The binder covers a patch of loops on a bacterial copper-binding protein. Three phenylalanines, an alanine, a proline and a methionine give this surface its oily character, while aspartates, an asparagine and a histidine supply polar groups.

The target sequence is: MLNRRQFILALAAGGYALPLWAETSARSIHQIEIKDFAFKPSRIEVRAGEIVEWVNRDFAPHTATANDNSWDTGMLANNAVGHLVMTHPGTLAYHCTFHPDMKGVVTVVG

The starting design is a helical minibinder of 72 residues: MSPEERRREIRRLKREYYRLLRQFYATQADLQAYAGGRGAGARRVRRADREGLRKYRARLRSLREEIRDLEA

Predicted complex (target, then binder):
């Protein structure tokens, strides 16, 4: 039984053209769990081009929204997943728009 | 289950209960804050809050029953 990563690699080995999401899925994905009205971890460092994935484990809905409004996952209901490809180096604070005291920081390096 | 294990489990369940209770009240406040909002976006947020409240109430009830059973 192949997991999703093994399945994607098998398709590439067979000479099939991969869709963009499959190429993106081959990069590092940095998971942030939203639980207990907090981003866990609250601070992460990623490289430009890598993916940040938020998974909401609270029953309450949340967002991850850049403080400068340059990006927003939108509402994430219980167990919903949001993704963002980090393209611009820098450090950017973010928050939940429903719960402004819920804060996080993403640092994107080169 | 030893008496010490039972007491420890009761304390764990009570901590979880009060953590979820705080989350329940925060979600209730969110629903109230969006009560006058219009449009599909606001309706989606209110629906998610109501669904969350139902899940919190169910879990809180379950925890109360579990604590009661261990204390009996």
């Amino acid at each position: 039984m192949l997991n999703r990563r093994q399945f994607i690699l098998a398709l590439a080995a067979g000479g099939y053209a991969l869709p963009l999401w499959a190429e993106t899925s081959a990069r590092s994905i940095h998971q942030i769990e939203i639980k207990d009205f907090a981003f866990k971890p609250s601070r992460i460092e990623v490289r430009a081009g890598e993916i940040v994935e938020w998974v909401n484990r609270d029953f309450a809905p949340h967002t991850a929204t850049a403080n400068d409004n340059s990006w927003d996952t939108g509402m994430l209901a219980n167990n919903a997943v949001g993704h963002l490809v980090m393209t611009h180096p820098g450090t950017l604070a973010y928050h939940c728009t429903f719960h402004p005291d819920m804060k996080g920081v993403v640092t994107v390096v080169g | 289950m030893s008496p010490e294990e039972r007491r420890r489990e009761i304390r764990r369940l009570k901590r979880e209960y009060y953590r979820l209770l705080r989350q329940f009240y925060a979600t209730q406040a969110d629903l109230q804050a969006y009560a006058g909002g219009r449009g599909a976006g606001a309706r989606r947020v209110r629906r998610a809050d109501r669904e969350g409240l139902r899940k919190y109430r169910a879990r809180l009830r379950s925890l109360r029953e579990e604590i009661r059973d261990l204390e009996a």

All structures and effects here come from computation, not from experiment. Each round makes one or two mutations in the running best, initially the starting design, and is judged against it.

Round 1 makes Q23I in the binder's first helix, where Q23 hydrogen-bonds to target D36 and rests against target F37. Is Q23I predicted to weaken the interaction?

Prediction: Yes, severely. The variant has no reliable bound position. Isoleucine cannot hydrogen-bond through its side chain and branches close to the backbone, so either chemistry or shape could be responsible.

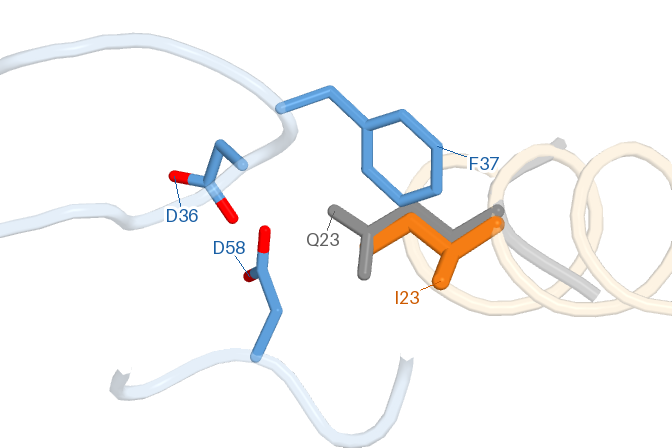
Q23I laid onto the earlier pose, with the old side chain gray, the new one orange, and target D36, F37 and D58 blue. Dashes in these pictures mark polar contacts in a single prediction; some don't hold up in repeat predictions, and the text doesn't count them.

Round 2 pairs Q23F with R44V. Binder Q23 meets target D36 and F37, while R44, on the second helix, only grazes target M75. What is the computed effect on binding?

Prediction: Unfavourable, with binding suffering greatly. No convincing complex forms. An aromatic ring may be a poor substitute for glutamine beside an aspartate, though the two mutations cannot be separated.

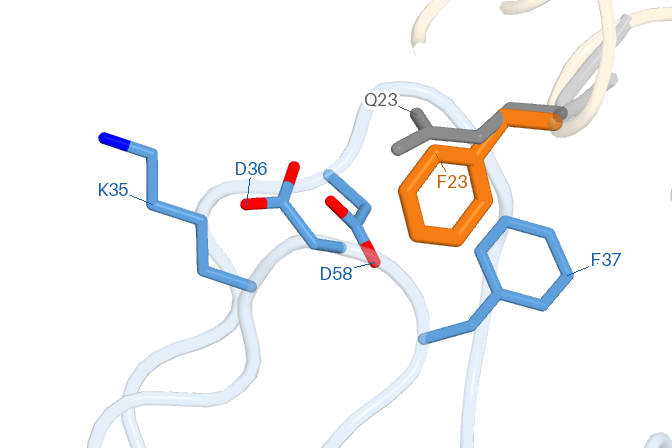
Q23F laid onto the earlier pose, beside target K35, D36, F37 and D58.

Round 3 combines Q23K, at that same site, with K55E. Binder K55 lies against target F59 and hydrogen-bonds to target N78. Is modelled binding impaired?

Prediction: Yes, badly. The binder's placement becomes uncertain. Lysine might seem a natural partner for target D36, but any attraction apparently fails to make up for replacing two hydrogen-bonding side chains.

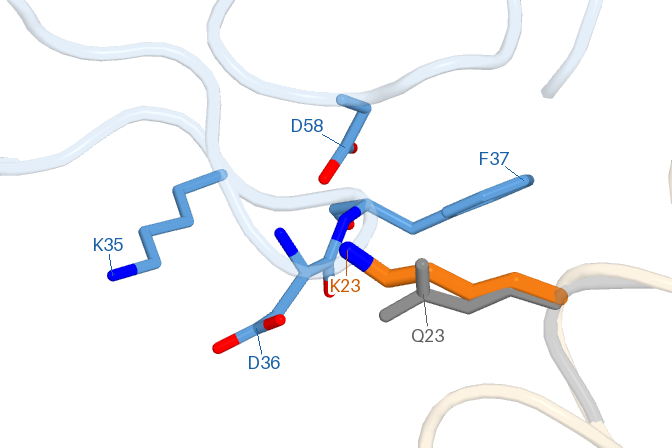
Q23K laid onto the earlier pose, near target K35, D36, F37 and D58.

Round 4 makes V45I and G52A in the second helix. Binder V45 touches target F98, and G52 just brushes target F59. Is the pair expected to strengthen or weaken the complex?

Prediction: It strengthens it, and both mutations enter the running best. I45 keeps the F98 contact and A52 settles against F59, although binder Y56 loses its packing against target A60. Each mutation adds one carbon, plausibly improving the fit, and alanine also suits a helix better than glycine. Either or both could account for the gain.

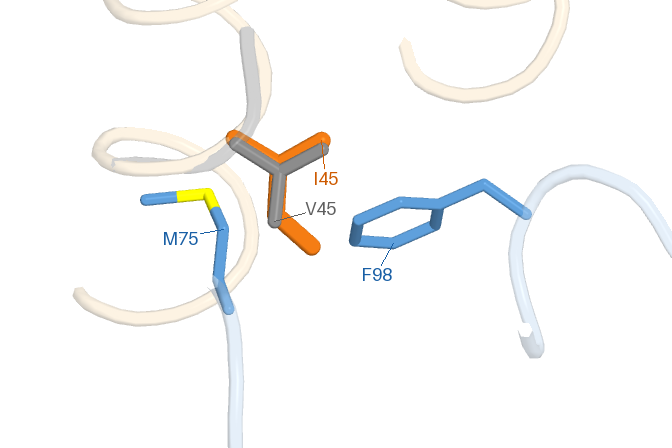
V45I beside target M75 and F98.

Round 5 tries Q23H with K55I, replacing the binder's hydrogen-bond partners for target D36 and N78. Does this weaken the modelled interaction?

Prediction: Yes, drastically. No dependable binding arrangement emerges. Histidine is polar but may not reproduce glutamine's geometry, and isoleucine's side chain cannot hydrogen-bond to N78.

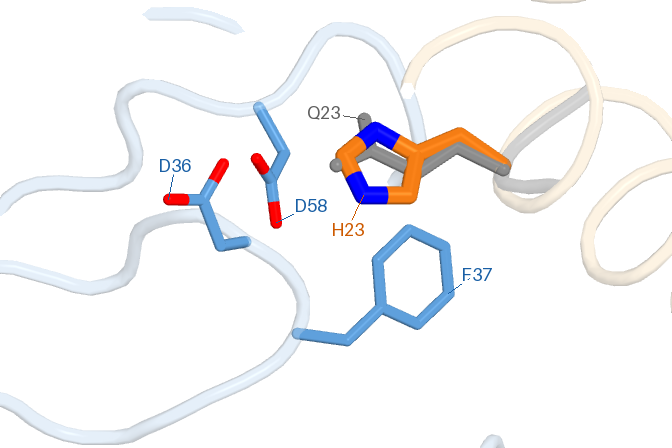
Q23H with target D36, F37 and D58.

Round 6 makes Y56I in the second helix. Binder Y56 leans on target F59 and hydrogen-bonds to the backbone of target A60. How is binding predicted to respond?

Prediction: Very unfavourably. The binder no longer finds a clear seat on the target. Isoleucine remains hydrophobic, which suggests that tyrosine's ring, reach or hydroxyl is what matters.

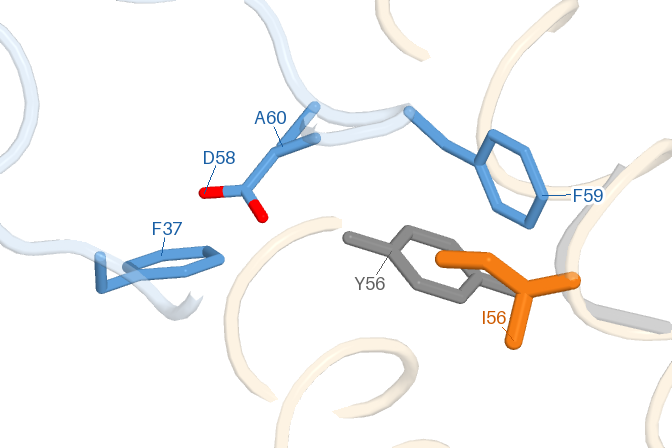
Y56I laid onto the earlier pose, among target F37, D58, F59 and A60.

Round 7 makes D30L in the first helix, where binder D30 hydrogen-bonds to target H99. Is computed binding impaired?

Prediction: Not at all; it is greatly enhanced, and L30 joins the running best. Leucine gives up the hydrogen bond and packs against target F98. The likely explanation is that covering an aromatic ring pays better than holding a charged group at an oily interface, where it must shed water.

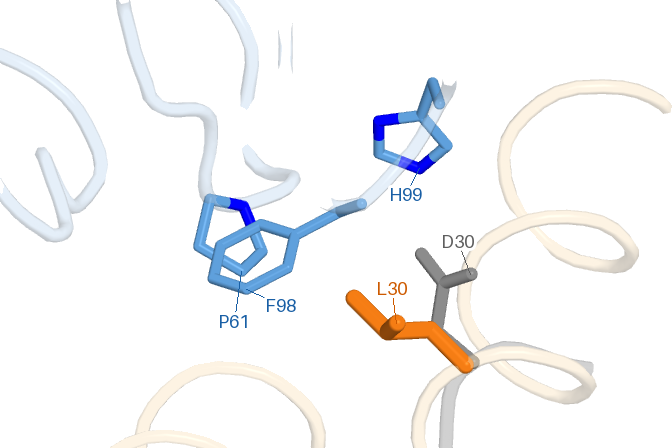
D30L beside target P61, F98 and H99.

Round 8 combines L30F and K55L. Binder L30 contacts target F98, and K55 engages target F59 and N78. Does the pair strengthen or weaken the predicted complex?

Prediction: It weakens it. F30 still meets F98 and L55 still meets F59, but the N78 hydrogen bond disappears, as does a contact that binder I45 makes with target M75 in the running best. Those losses may explain the decline.

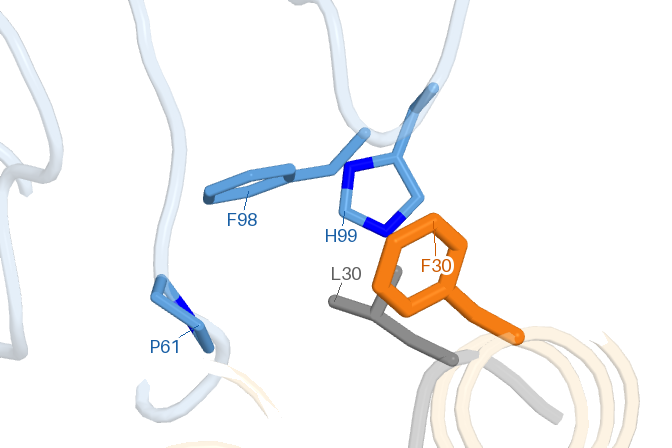
L30F with target P61, F98 and H99.

Round 9 again swaps the leucine facing target F98, now pairing L30F with R19K. Binder R19, on the first helix, forms a salt bridge with target D36. Is the interaction expected to weaken?

Prediction: No, it is essentially unaffected, and the running best stands. K19 keeps the salt bridge, though near the like charge of target K35. F30 contacts F98, and binder D49 gains packing against target P61. Phenylalanine thus seems tolerable, which points to K55L as the problem in round 8 without proving it.

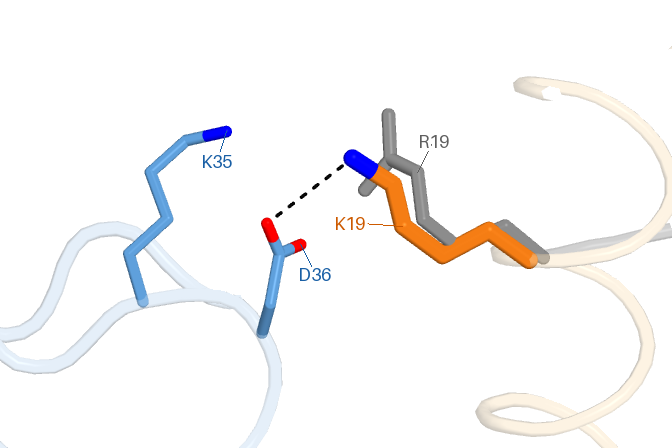
R19K beside target K35 and D36.

Round 10 makes A52I, enlarging the binder alanine that sits against target F59. What is the effect on modelled binding?

Prediction: Unfavourable, by a wide margin. I52 contacts target P61 instead of F59. Binder A26 also loses target F37, and binder I45 loses target M75 and F98. Losses on both helices suggest that the extra bulk shifts the whole binder.

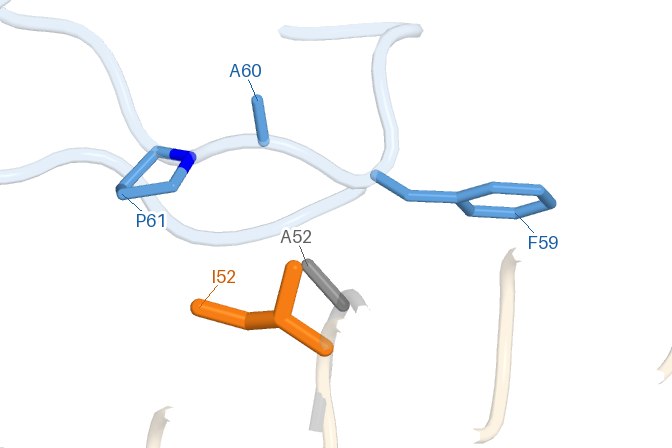
A52I with target F59, A60 and P61.

Round 11 tries A52F with Y56W. Both original residues touch target F59, and Y56 also bonds to the backbone of target A60. Is predicted binding impaired?

Prediction: Yes, severely. There is no trustworthy bound structure. Crowding at position 52 would fit the previous round, and tryptophan also lacks tyrosine's hydroxyl.

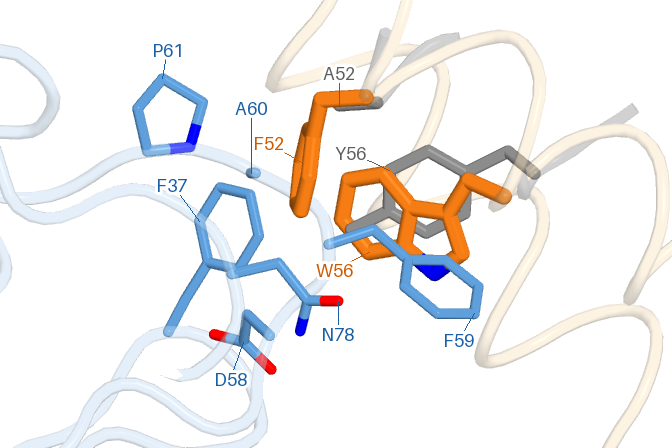
Y56W and A52F laid onto the earlier pose, among target F37, D58, F59, A60, P61 and N78.

Round 12 makes I45L and A52L. Binder I45 spans target M75 and F98, while A52 faces target F59. Do the leucines strengthen or weaken the computed complex?

Prediction: They weaken it greatly. The binder cannot be placed with confidence. Excess bulk at position 52 is again a plausible cause, so this says little about I45L alone.

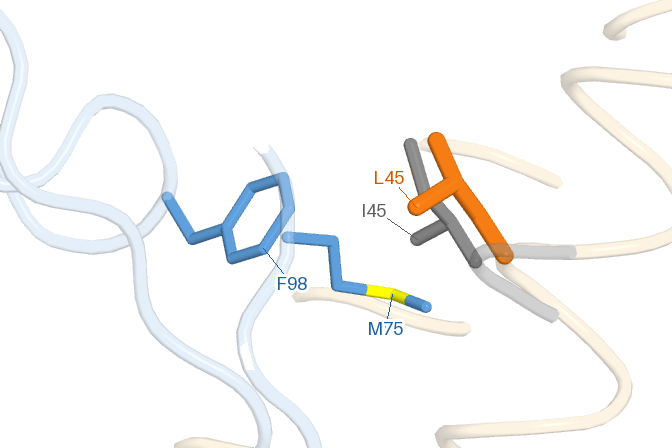
I45L laid onto the earlier pose, beside target M75 and F98.

Round 13 makes Y34M in the first helix, where the tyrosine rests on target F98. Is this predicted to weaken the interaction?

Prediction: No, it stays about the same, and Y34 is retained. M34 makes no consistent target contact. The tyrosine's contribution appears dispensable, perhaps because binder L30 and I45 already cover F98.

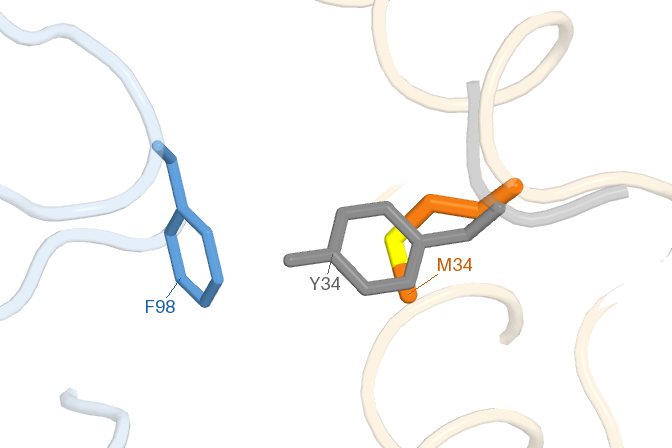
Y34M near target F98.

Round 14 makes K55Y alone, replacing the lysine that touches target F59 and hydrogen-bonds to target N78. How does computed binding respond?

Prediction: Unfavourably; it suffers heavily. No well-defined complex results. Lysine offers a flexible hydrocarbon stem with a charged tip, and a rigid ring probably cannot serve both target residues in the same way.

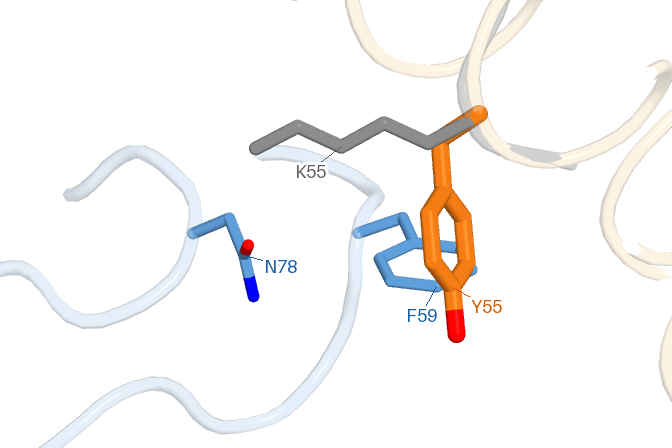
K55Y laid onto the earlier pose, beside target F59 and N78.

Round 15 makes R44M, where the binder's arginine only skims target M75. Is binding expected to be impaired?

Prediction: No, it is preserved, and the running best keeps R44. M44 does pack against M75, so the contacts alone do not explain the lack of a gain.

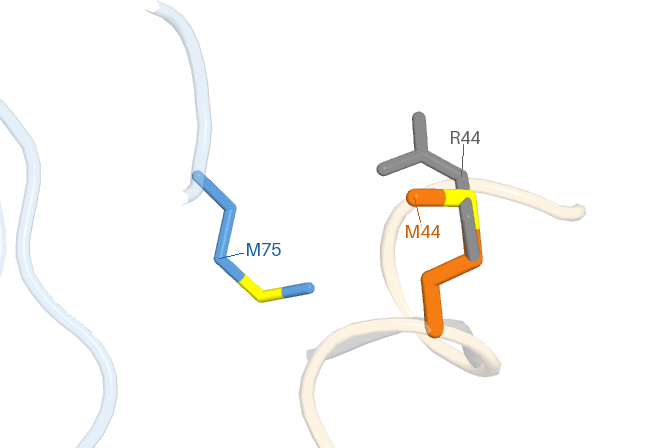
R44M next to target M75.

Round 16 pairs D49L with E51D in the second helix. Binder D49 has only a glancing contact with target P61, and E51 has no lasting contact with the target. Does the pair strengthen or weaken the modelled complex?

Prediction: It strengthens it, and both mutations are kept. L49 packs against P61, while D51 still has no steady partner. Leucine against proline's nonpolar ring is a plausible source of the gain, though neither mutation is tested alone.

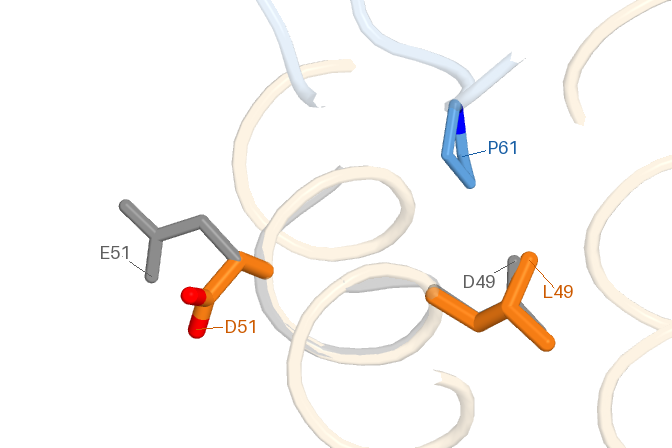
D49L and E51D with target P61.

The overall best design carries D30L, V45I, D49L, E51D and G52A. It has a confidently modelled interface and is predicted to bind far better than the starting design.

Its sequence is: MSPEERRREIRRLKREYYRLLRQFYATQALLQAYAGGRGAGARRIRRALRDALRKYRARLRSLREEIRDLEA

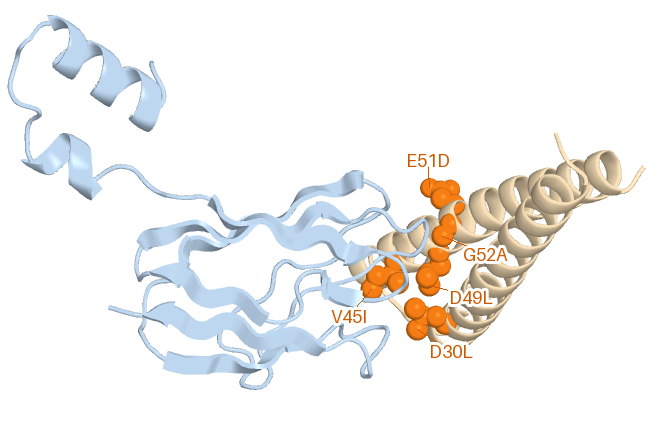
The whole final complex, with the target pale blue, the binder pale orange, and side chains that differ from the start as orange spheres.

For this target, the predictions favour hydrophobic side chains over its F98, M75 and P61. Binder L30 is the clearest case, with I45 and L49 supported as members of successful pairs and A48 packing alongside them. Binder positions 34 and 44 look more forgiving, since each accepts methionine.

Around target F59, the predictions favour a small alanine at binder position 52, together with K55 and Y56, which combine packing with hydrogen bonds to target N78 and the A60 backbone. On the first helix, the best design holds a positive charge at position 19 for target D36, and Q23 and A26 against target F37. Every variant that replaces Q23 fares far worse, although its hydrogen bond to D36 is absent from the final model, so its shape may matter as much as its polarity.

The changes to avoid, by these predictions, are adding bulk at binder position 52 and trading Q23, K55 or Y56 for side chains that are simply larger or oilier.